Engineer: The target is a DUF3887 domain-containing protein from Myroides: MKKNIYLLILILLGSIQGFSQDMTKMSDEEIIKKSKEIAFNYINTDSFFNNSRVDNDMIVKTKVFLIKKEDEILKGNSNYKEGDKLIYIAYYRIDITQIPQAVIYIRLKDSKLVSKMRGTDGMGLDL

The starting binder is an antibody Fv: VH: EVQLVQSGAEVKKPGASVKVSCKASGYSFRFYAHHWVRQAPGQGLEWIGGILPLLDETKYRRKFQGRVTMTADTSTSTVYMELSSLRSEDTAVYYCTRQQVIRGSYSFDYWGQGTLVTVSS VL: DVQVTQSPSSLSASVGDRVTITCRSSQSLQYRKENIMLSWYLHKPGKAPQLLIYGASNRASGVPDRFSGSGSGTDFTLTISSLQPEDFATYYCLQLLYFPSTFGQGTKVEIK

Modelled complex:
Amino acid sequence: MKKNIYLLILILLGSIQGFSQDMTKMSDEEIIKKSKEIAFNYINTDSFFNNSRVDNDMIVKTKVFLIKKEDEILKGNSNYKEGDKLIYIAYYRIDITQIPQAVIYIRLKDSKLVSKMRGTDGMGLDL
Amino acid sequence: EVQLVQSGAEVKKPGASVKVSCKASGYSFRFYAHHWVRQAPGQGLEWIGGILPLLDETKYRRKFQGRVTMTADTSTSTVYMELSSLRSEDTAVYYCTRQQVIRGSYSFDYWGQGTLVTVSS
Amino acid sequence: DVQVTQSPSSLSASVGDRVTITCRSSQSLQYRKENIMLSWYLHKPGKAPQLLIYGASNRASGVPDRFSGSGSGTDFTLTISSLQPEDFATYYCLQLLYFPSTFGQGTKVEIK
């Protein structure tokens, strides 16, 4: 009983403080798992995605990549720079696989969201 | 300026393979989906498939599955399409094109100049 | 596969004519009621295809005002208000919502 209360309190404190977690030393499996949890929660709670919520039945694609110099030419409001390591997380409807419903980019060194898109808002980054 | 420059014309025999290149410049190449479209003599435009270099992900129209391979080299900003087991009906002009989204609408906004592939005995 | 059917398959017209081409999809091309995944292209032999209209009705950069697009759901129209000599070409619609992406069969606009 008390152990579960402590766990809940720790989870709430982590969420409130927005802990900056360095994922660069995690395994690929851990990076993907953690990043999907962050993205799922963000998409389903943030007002930007009010009409683009996601669920566990959707197709999820992920990719870890390094920002290159040429990628900075595309920067609009994105807060990333050459040398940053990001993870791309995209949710797709099963029946519409050429347009993601929601996309999140997370920087690995601090687990911060650095870009977000609804599938109709951004560049054609997916098939 | 955005440009897509394709490799030159090819003449092949039935059963051979062909690999066409498409070099991109003027944009952040790996974040854009690129597609291949062909036109055989007297025919309309036919979508072959696409690649997203960021994800190393490809999608091919079913009739080409097993004969087509699309690859990307991000160091040279180049996409490739290889078509194997060539037949006379594969004679066509092959185009590469970039997928863009503007105000939530997808389109093919820039095109390569085309590559004529001729398959004959 | 989503079928996209153009009409007519060909037409003959004179410079100055108003030309209308239709495109009908077997499935709605509307995404979230706001976005339409239908585009129009011009293609001349020996040249690359050229984007004319995106999102059913939006003129691409550098495309003359005489080109306009309309429609929603499954029915779409490309209109050339006053045909010019350079407009004799084949026109294609393209759907980009459903896999596989599909072109219409084309409409050849010929000089009368």

Binder residues carry HC or LC for the heavy or light chain, numbered sequentially along each, and unprefixed residues are the target's. What does the site look like?

Analyst: Every structure and binding effect here is computed, with nothing measured. HC R30 pairs with D71 and HC E57 with K61, while HC F31 and HC L54 rest against F65. The third heavy-chain loop follows the target loop from T120 to M123, and the light chain covers I96, Q98 and I99.

Engineer: Do HC S28D, HC Y32W and LC S101T compromise recognition of the target?

Analyst: Yes, predicted recognition is compromised. Originally HC S28 hydrogen-bonds to D71, HC Y32 lies against M123, and LC S101 grazes Q98. The mutant cannot be placed reliably, so its contacts are unknown. An aspartate beside D71 may be repelled, but no change is isolated. The start remains the running best.

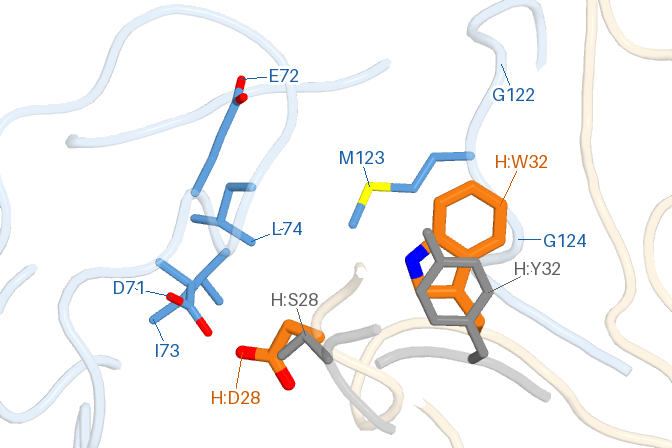
HC S28D and HC Y32W near D71 and M123, with old side chains gray, new ones orange and target residues blue. Here and below, any dashes link polar atoms that lie close in one sampled model; the description keeps to bonds found in a majority of the models.

Engineer: Does HC S107V weaken the interaction between binder and target?

Analyst: No, the modelled interaction tightens, and this becomes the running best. Neither serine nor valine holds a target contact here, though HC K59 gains a hydrogen bond to the L127 backbone. The branched valine may steady the third heavy-chain loop, an indirect effect that the contacts cannot establish.

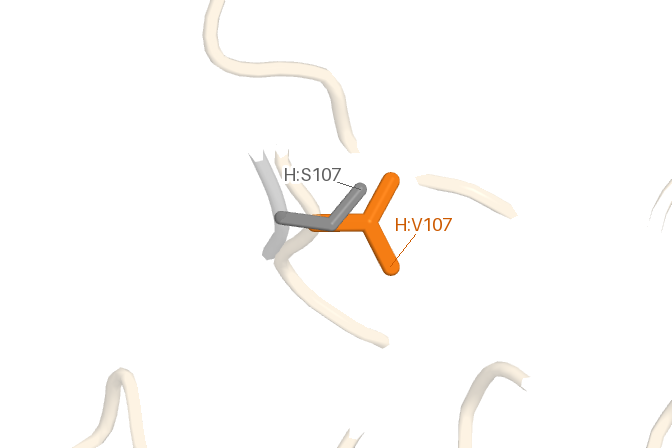
HC S107V, with no target residue close enough to draw.

Engineer: Do HC F31L and HC Y106F leave binding unchanged?

Analyst: No, predicted binding goes down, so neither is kept. HC F31 touches F65, D71, L74 and L125, whereas the smaller leucine reaches only L125. HC F106 keeps I99 and adds T120, but lacks the hydroxyl and loses the hydrogen bond to the G119 backbone. Either loss could matter, as could a lost salt bridge between HC D56 and K63.

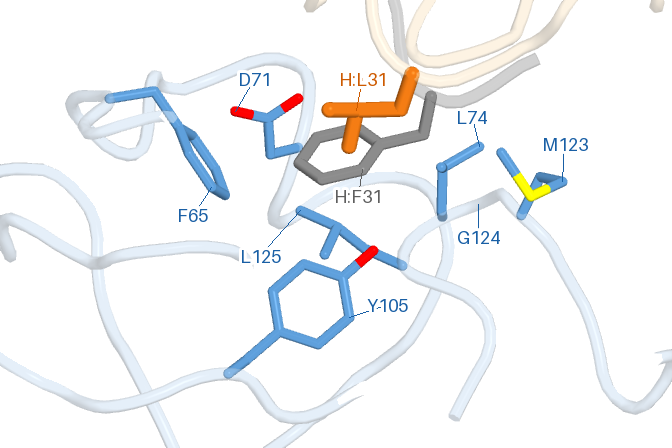
HC F31L with F65, D71, L74 and L125.

Engineer: Do HC Y27R, HC R30P and LC L97F compromise recognition?

Analyst: Yes, predicted recognition suffers badly, and the running best stands. Beforehand HC Y27 skims I73, LC L97 meets I99, and HC R30 lies along K68, pairs with D71 and hydrogen-bonds to the L66 backbone. The mutant has no trustworthy bound arrangement. Proline cannot supply arginine's charge or hydrogen bonds, which makes it a suspect, though the other changes may contribute.

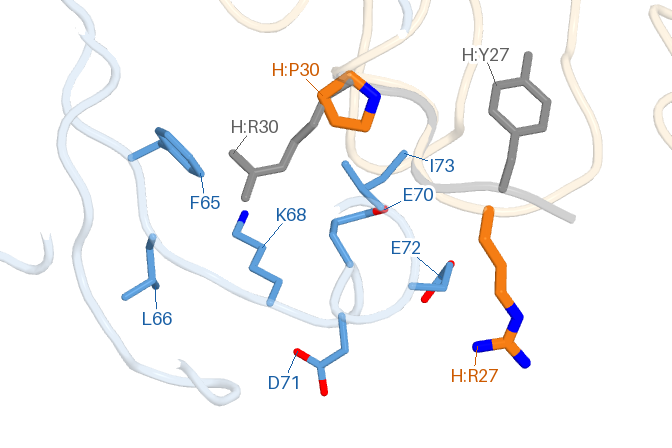
HC R30P and HC Y27R with L66, K68, D71 and I73.

Engineer: Does LC N35Y weaken the interaction?

Analyst: No, the computed interaction is essentially unaffected. The asparagine, in the first light-chain loop, rests on T120, while tyrosine only brushes T120 and D121. The larger ring seems to find little to grip, and it is not carried forward.

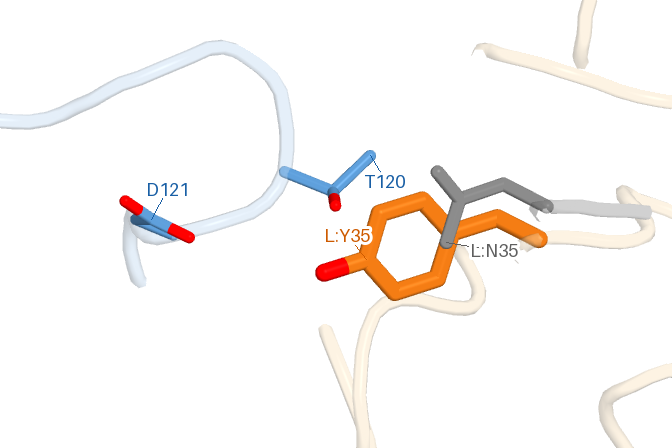
LC N35Y beside T120 and D121.

Engineer: Do HC E57D and LC Y98H leave binding unchanged?

Analyst: No, predicted binding goes up, and both join the running best. HC E57 pairs with K61 but also sits near the negative D126. The shorter aspartate keeps the salt bridge without that close approach, plausibly easing repulsion. LC H98 retains the tyrosine's backbone hydrogen bond to Q98, while HC D56 loses its pairing with K63. The credit cannot be divided between the changes.

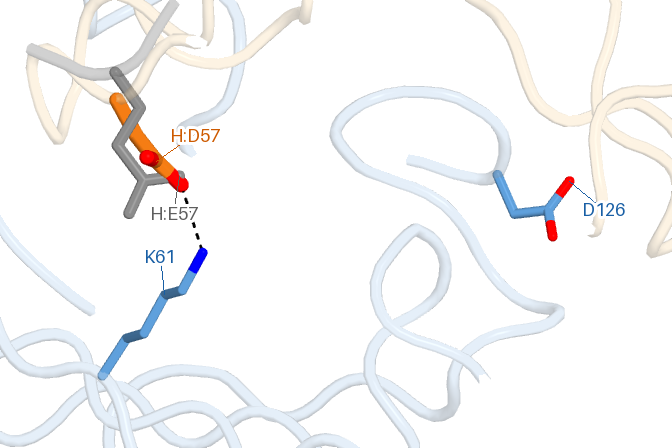
HC E57D with K61 and D126.

Engineer: Does LC L97F alone compromise recognition?

Analyst: Yes, modelled recognition is compromised, so leucine stays. In the running best, this residue of the third light-chain loop sits against I96, whereas phenylalanine meets I99 instead. Both side chains are hydrophobic, which suggests that shape matters here.

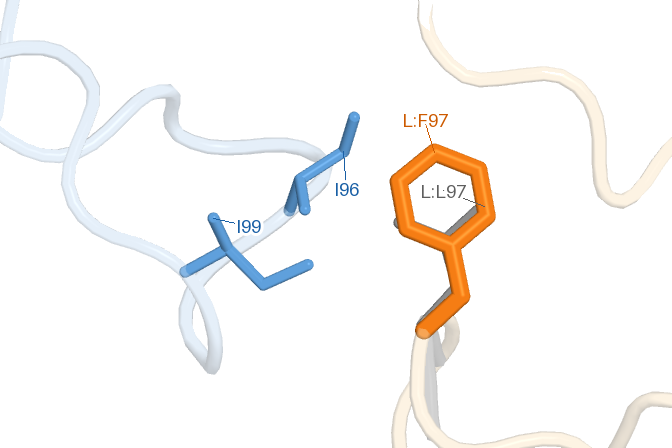
LC L97F with I96 and I99.

Engineer: Do HC Q99L and LC F99Y weaken the interaction?

Analyst: Yes, they are predicted to weaken it, and the mutant is set aside. HC L99 reaches L127 where glutamine has no lasting contact, but LC Y99 only grazes Q98, on which phenylalanine rests. HC Y106 also trades its hydrogen bond to the G119 backbone for one to the Q98 backbone, and HC G104 loses its backbone-to-backbone pairing with T120, though it still bonds to that residue. This rearrangement may outweigh the new hydrophobic contact.

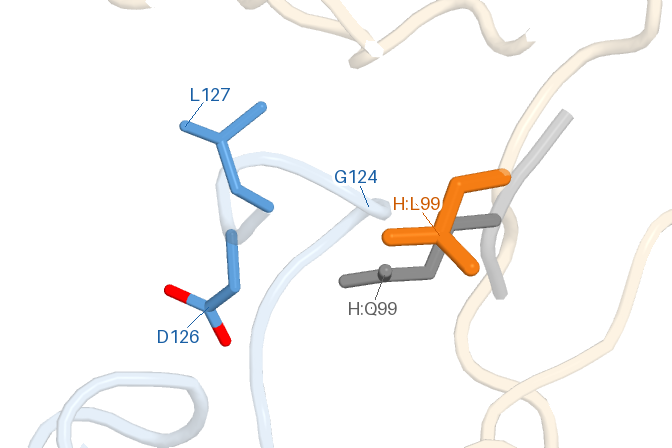
HC Q99L with G124, D126 and L127.

Engineer: Does LC F99Y with LC S101N leave binding unchanged?

Analyst: No, computed binding goes up, and both enter the running best. As before, the ring lies against Q98 and the polar side chain hydrogen-bonds to it. Elsewhere HC S28 gains a bond to D71 and HC V101 meets M123, while HC K59 lets go of T97. Asparagine's amide may suit Q98 better, but the local contacts do not explain the gain.

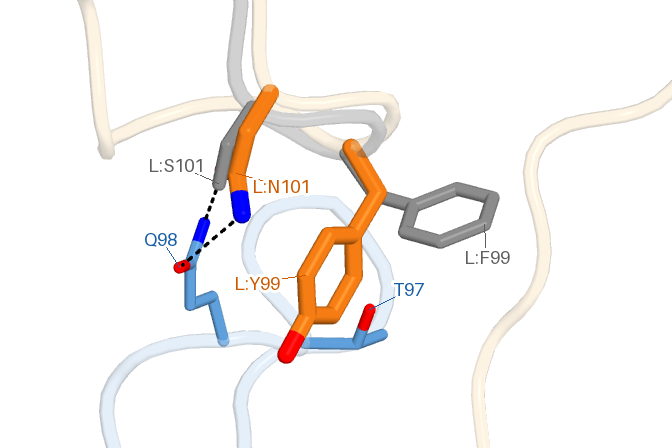
LC F99Y and LC S101N with T97 and Q98.

Engineer: Do HC A33P, HC Q100G and LC R32N compromise recognition?

Analyst: No, predicted recognition improves, and all three are carried forward. HC P33 settles against M123, where alanine has no stable contact. HC G100 only skims M123, as glutamine does. LC N32 gives up arginine's hydrogen bonds to Q101 and the N51 backbone, and just brushes T120. Proline's nonpolar ring suits methionine, and glycine may relax its loop, but neither effect is isolated.

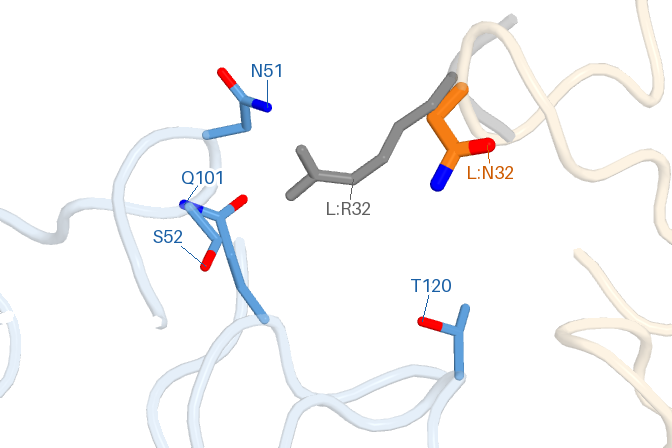
LC R32N with N51, Q101 and T120.

Engineer: Do the reversions HC D57E and LC N101S weaken the interaction?

Analyst: Yes, the modelled interaction weakens, so the running best holds. HC E57 still pairs with K61, but LC S101 loses asparagine's hydrogen bond to Q98, and the backbone bond to Q98 passes from LC L96 to LC H98. A looser hold on Q98 is a plausible cause, although the longer acid may also cost something.

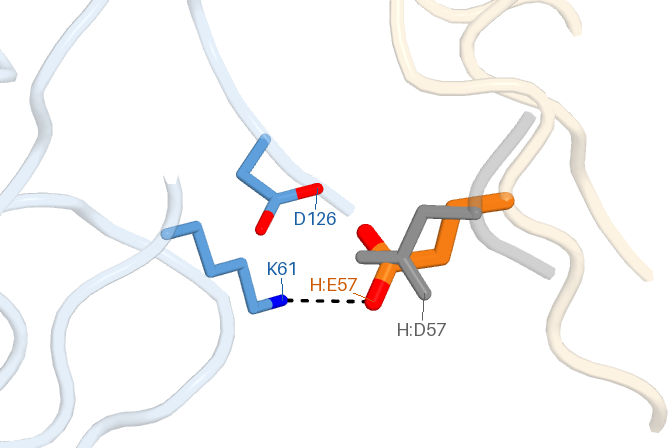
HC D57E with K61 and D126.

Engineer: Does HC F31Y leave binding unchanged?

Analyst: Yes, predicted binding is about the same, and phenylalanine stays. Tyrosine preserves the contacts with F65, G124 and L125 and adds a hydrogen bond to D71. That bond may only repay the cost of stripping water from the polar groups.

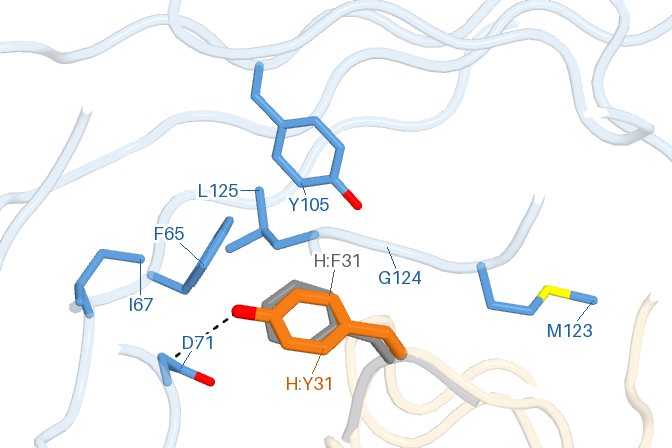
HC F31Y with F65, D71, G124 and L125.

Engineer: Do HC P33G, HC Y106F and LC Y99K compromise recognition?

Analyst: Yes, computed recognition is severely compromised, and none is kept. HC G33 loses proline's contact with M123. HC F106 keeps I99 and adds T120, but loses M123 and the hydrogen bond to the G119 backbone. LC K99 stays on Q98 and adds bonds to it and to the L127 backbone. The binder shifts, and the new polar contacts apparently cannot replace the fit around M123.

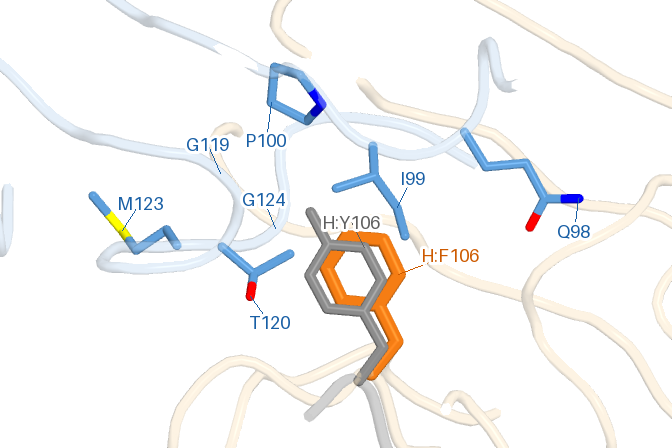
HC Y106F with I99, G119, T120 and M123.

Engineer: Do HC P33R and LC Y31R weaken the interaction?

Analyst: Yes, they are expected to weaken it greatly, and both are dropped. HC R33 exchanges the M123 contact for a salt bridge with D121. LC Y31 spans I96, I99 and T120, while arginine keeps only I99, and HC Y106 also loses G119. Long charged side chains seem poorly suited to these largely nonpolar surfaces.

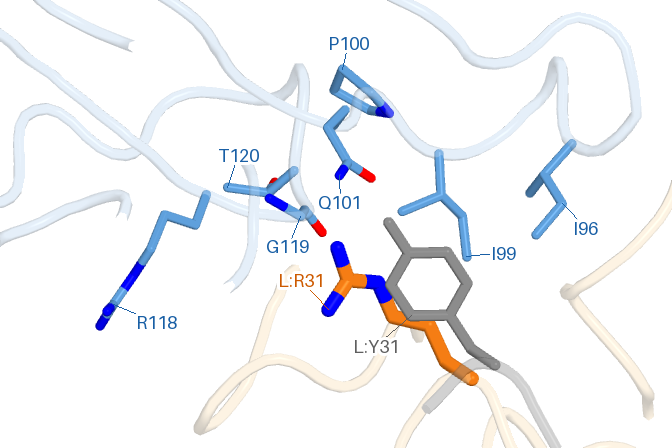
LC Y31R with I96, I99 and T120.

Engineer: Do HC Y106D and LC L97G leave binding unchanged?

Analyst: No, predicted binding goes down, leaving the running best in place. HC D106 keeps I99 but loses G119 and M123. LC G97 has no side chain to lay against I96 as leucine does. LC Y31 gains bonds to R93 and Q101, apparently too little to offset the lost packing.

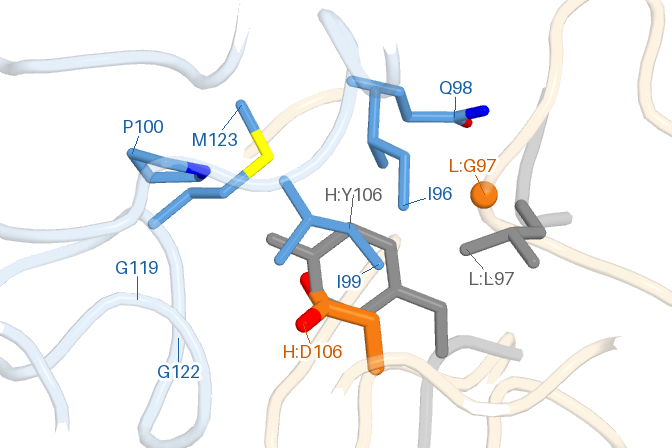
HC Y106D and LC L97G with I96, I99, G119 and M123.

Engineer: Do HC S28N and LC Y99L compromise recognition?

Analyst: No, modelled recognition is essentially unaffected, and neither is adopted. HC N28 hydrogen-bonds to D71 as serine does, and LC L99 rests on Q98 as tyrosine does. Each replacement seems able to do the same job.

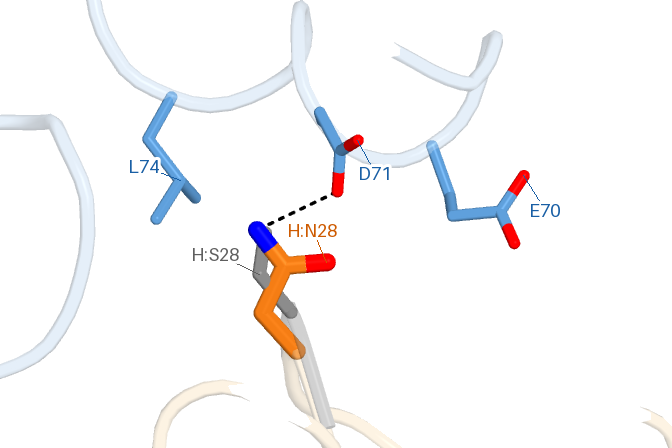
HC S28N with E70, D71 and L74.

Engineer: Do HC G100P and LC N32Q weaken the interaction?

Analyst: Yes, the predicted interaction weakens sharply, so neither is kept. HC P100 loses glycine's faint contact with M123, and LC Q32 brushes N51, S52 and Q101 instead of T120. The binder moves, separating HC Y106 from M123 and breaking the LC L96 backbone bond to Q98. Proline's restricted backbone may distort the third heavy-chain loop, though the glutamine could contribute.

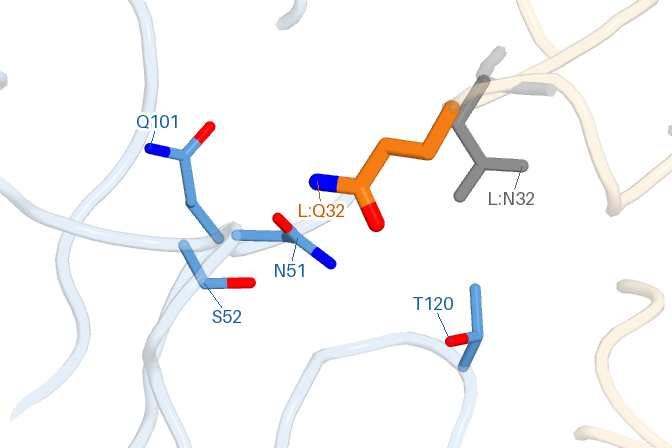
LC N32Q with N51, S52, Q101 and T120.

Engineer: Which design is best overall?

Analyst: It carries HC A33P, HC E57D, HC Q100G and HC S107V, with LC R32N, LC Y98H, LC F99Y and LC S101N. It is predicted to bind far better than the start, with a confidently modelled interface.

Its sequence is: VH: EVQLVQSGAEVKKPGASVKVSCKASGYSFRFYPHHWVRQAPGQGLEWIGGILPLLDDTKYRRKFQGRVTMTADTSTSTVYMELSSLRSEDTAVYYCTRQGVIRGSYVFDYWGQGTLVTVSS VL: DVQVTQSPSSLSASVGDRVTITCRSSQSLQYNKENIMLSWYLHKPGKAPQLLIYGASNRASGVPDRFSGSGSGTDFTLTISSLQPEDFATYYCLQLLHYPNTFGQGTKVEIK

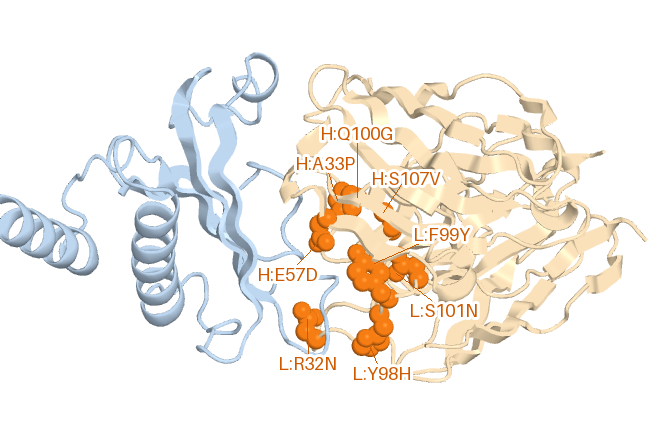
The whole final complex, with the target pale blue, the binder pale orange and side chains that differ from the start as orange spheres.

Engineer: What does this target want from a binder?

Analyst: The predictions favor close nonpolar packing over I96, I99 and M123, supplied by LC Y31, LC L97, HC P33, HC V101 and HC Y106. Hydrogen bonds from HC Y106 and HC G104 hold the target backbone at G119 and T120. Against F65 and L125, either phenylalanine or tyrosine serves at HC position 31.

Around that packing they favor matched polar partners: HC R30 and a small neutral hydrogen-bond donor at HC position 28 for D71, HC D57 for K61, and LC N101 for Q98. HC V107 helps without a steady target contact, and HC G100 may give their shared loop useful freedom.

They disfavor phenylalanine at LC position 97. With less certainty, because these changes come in combinations, they also argue against an acid at HC position 28, proline at HC positions 30 or 100, arginine at HC position 33 or LC position 31, and shrinking HC F31, HC P33 or HC Y106. An added hydrogen bond or salt bridge does not by itself promise better predicted binding, especially when packing is lost along the way.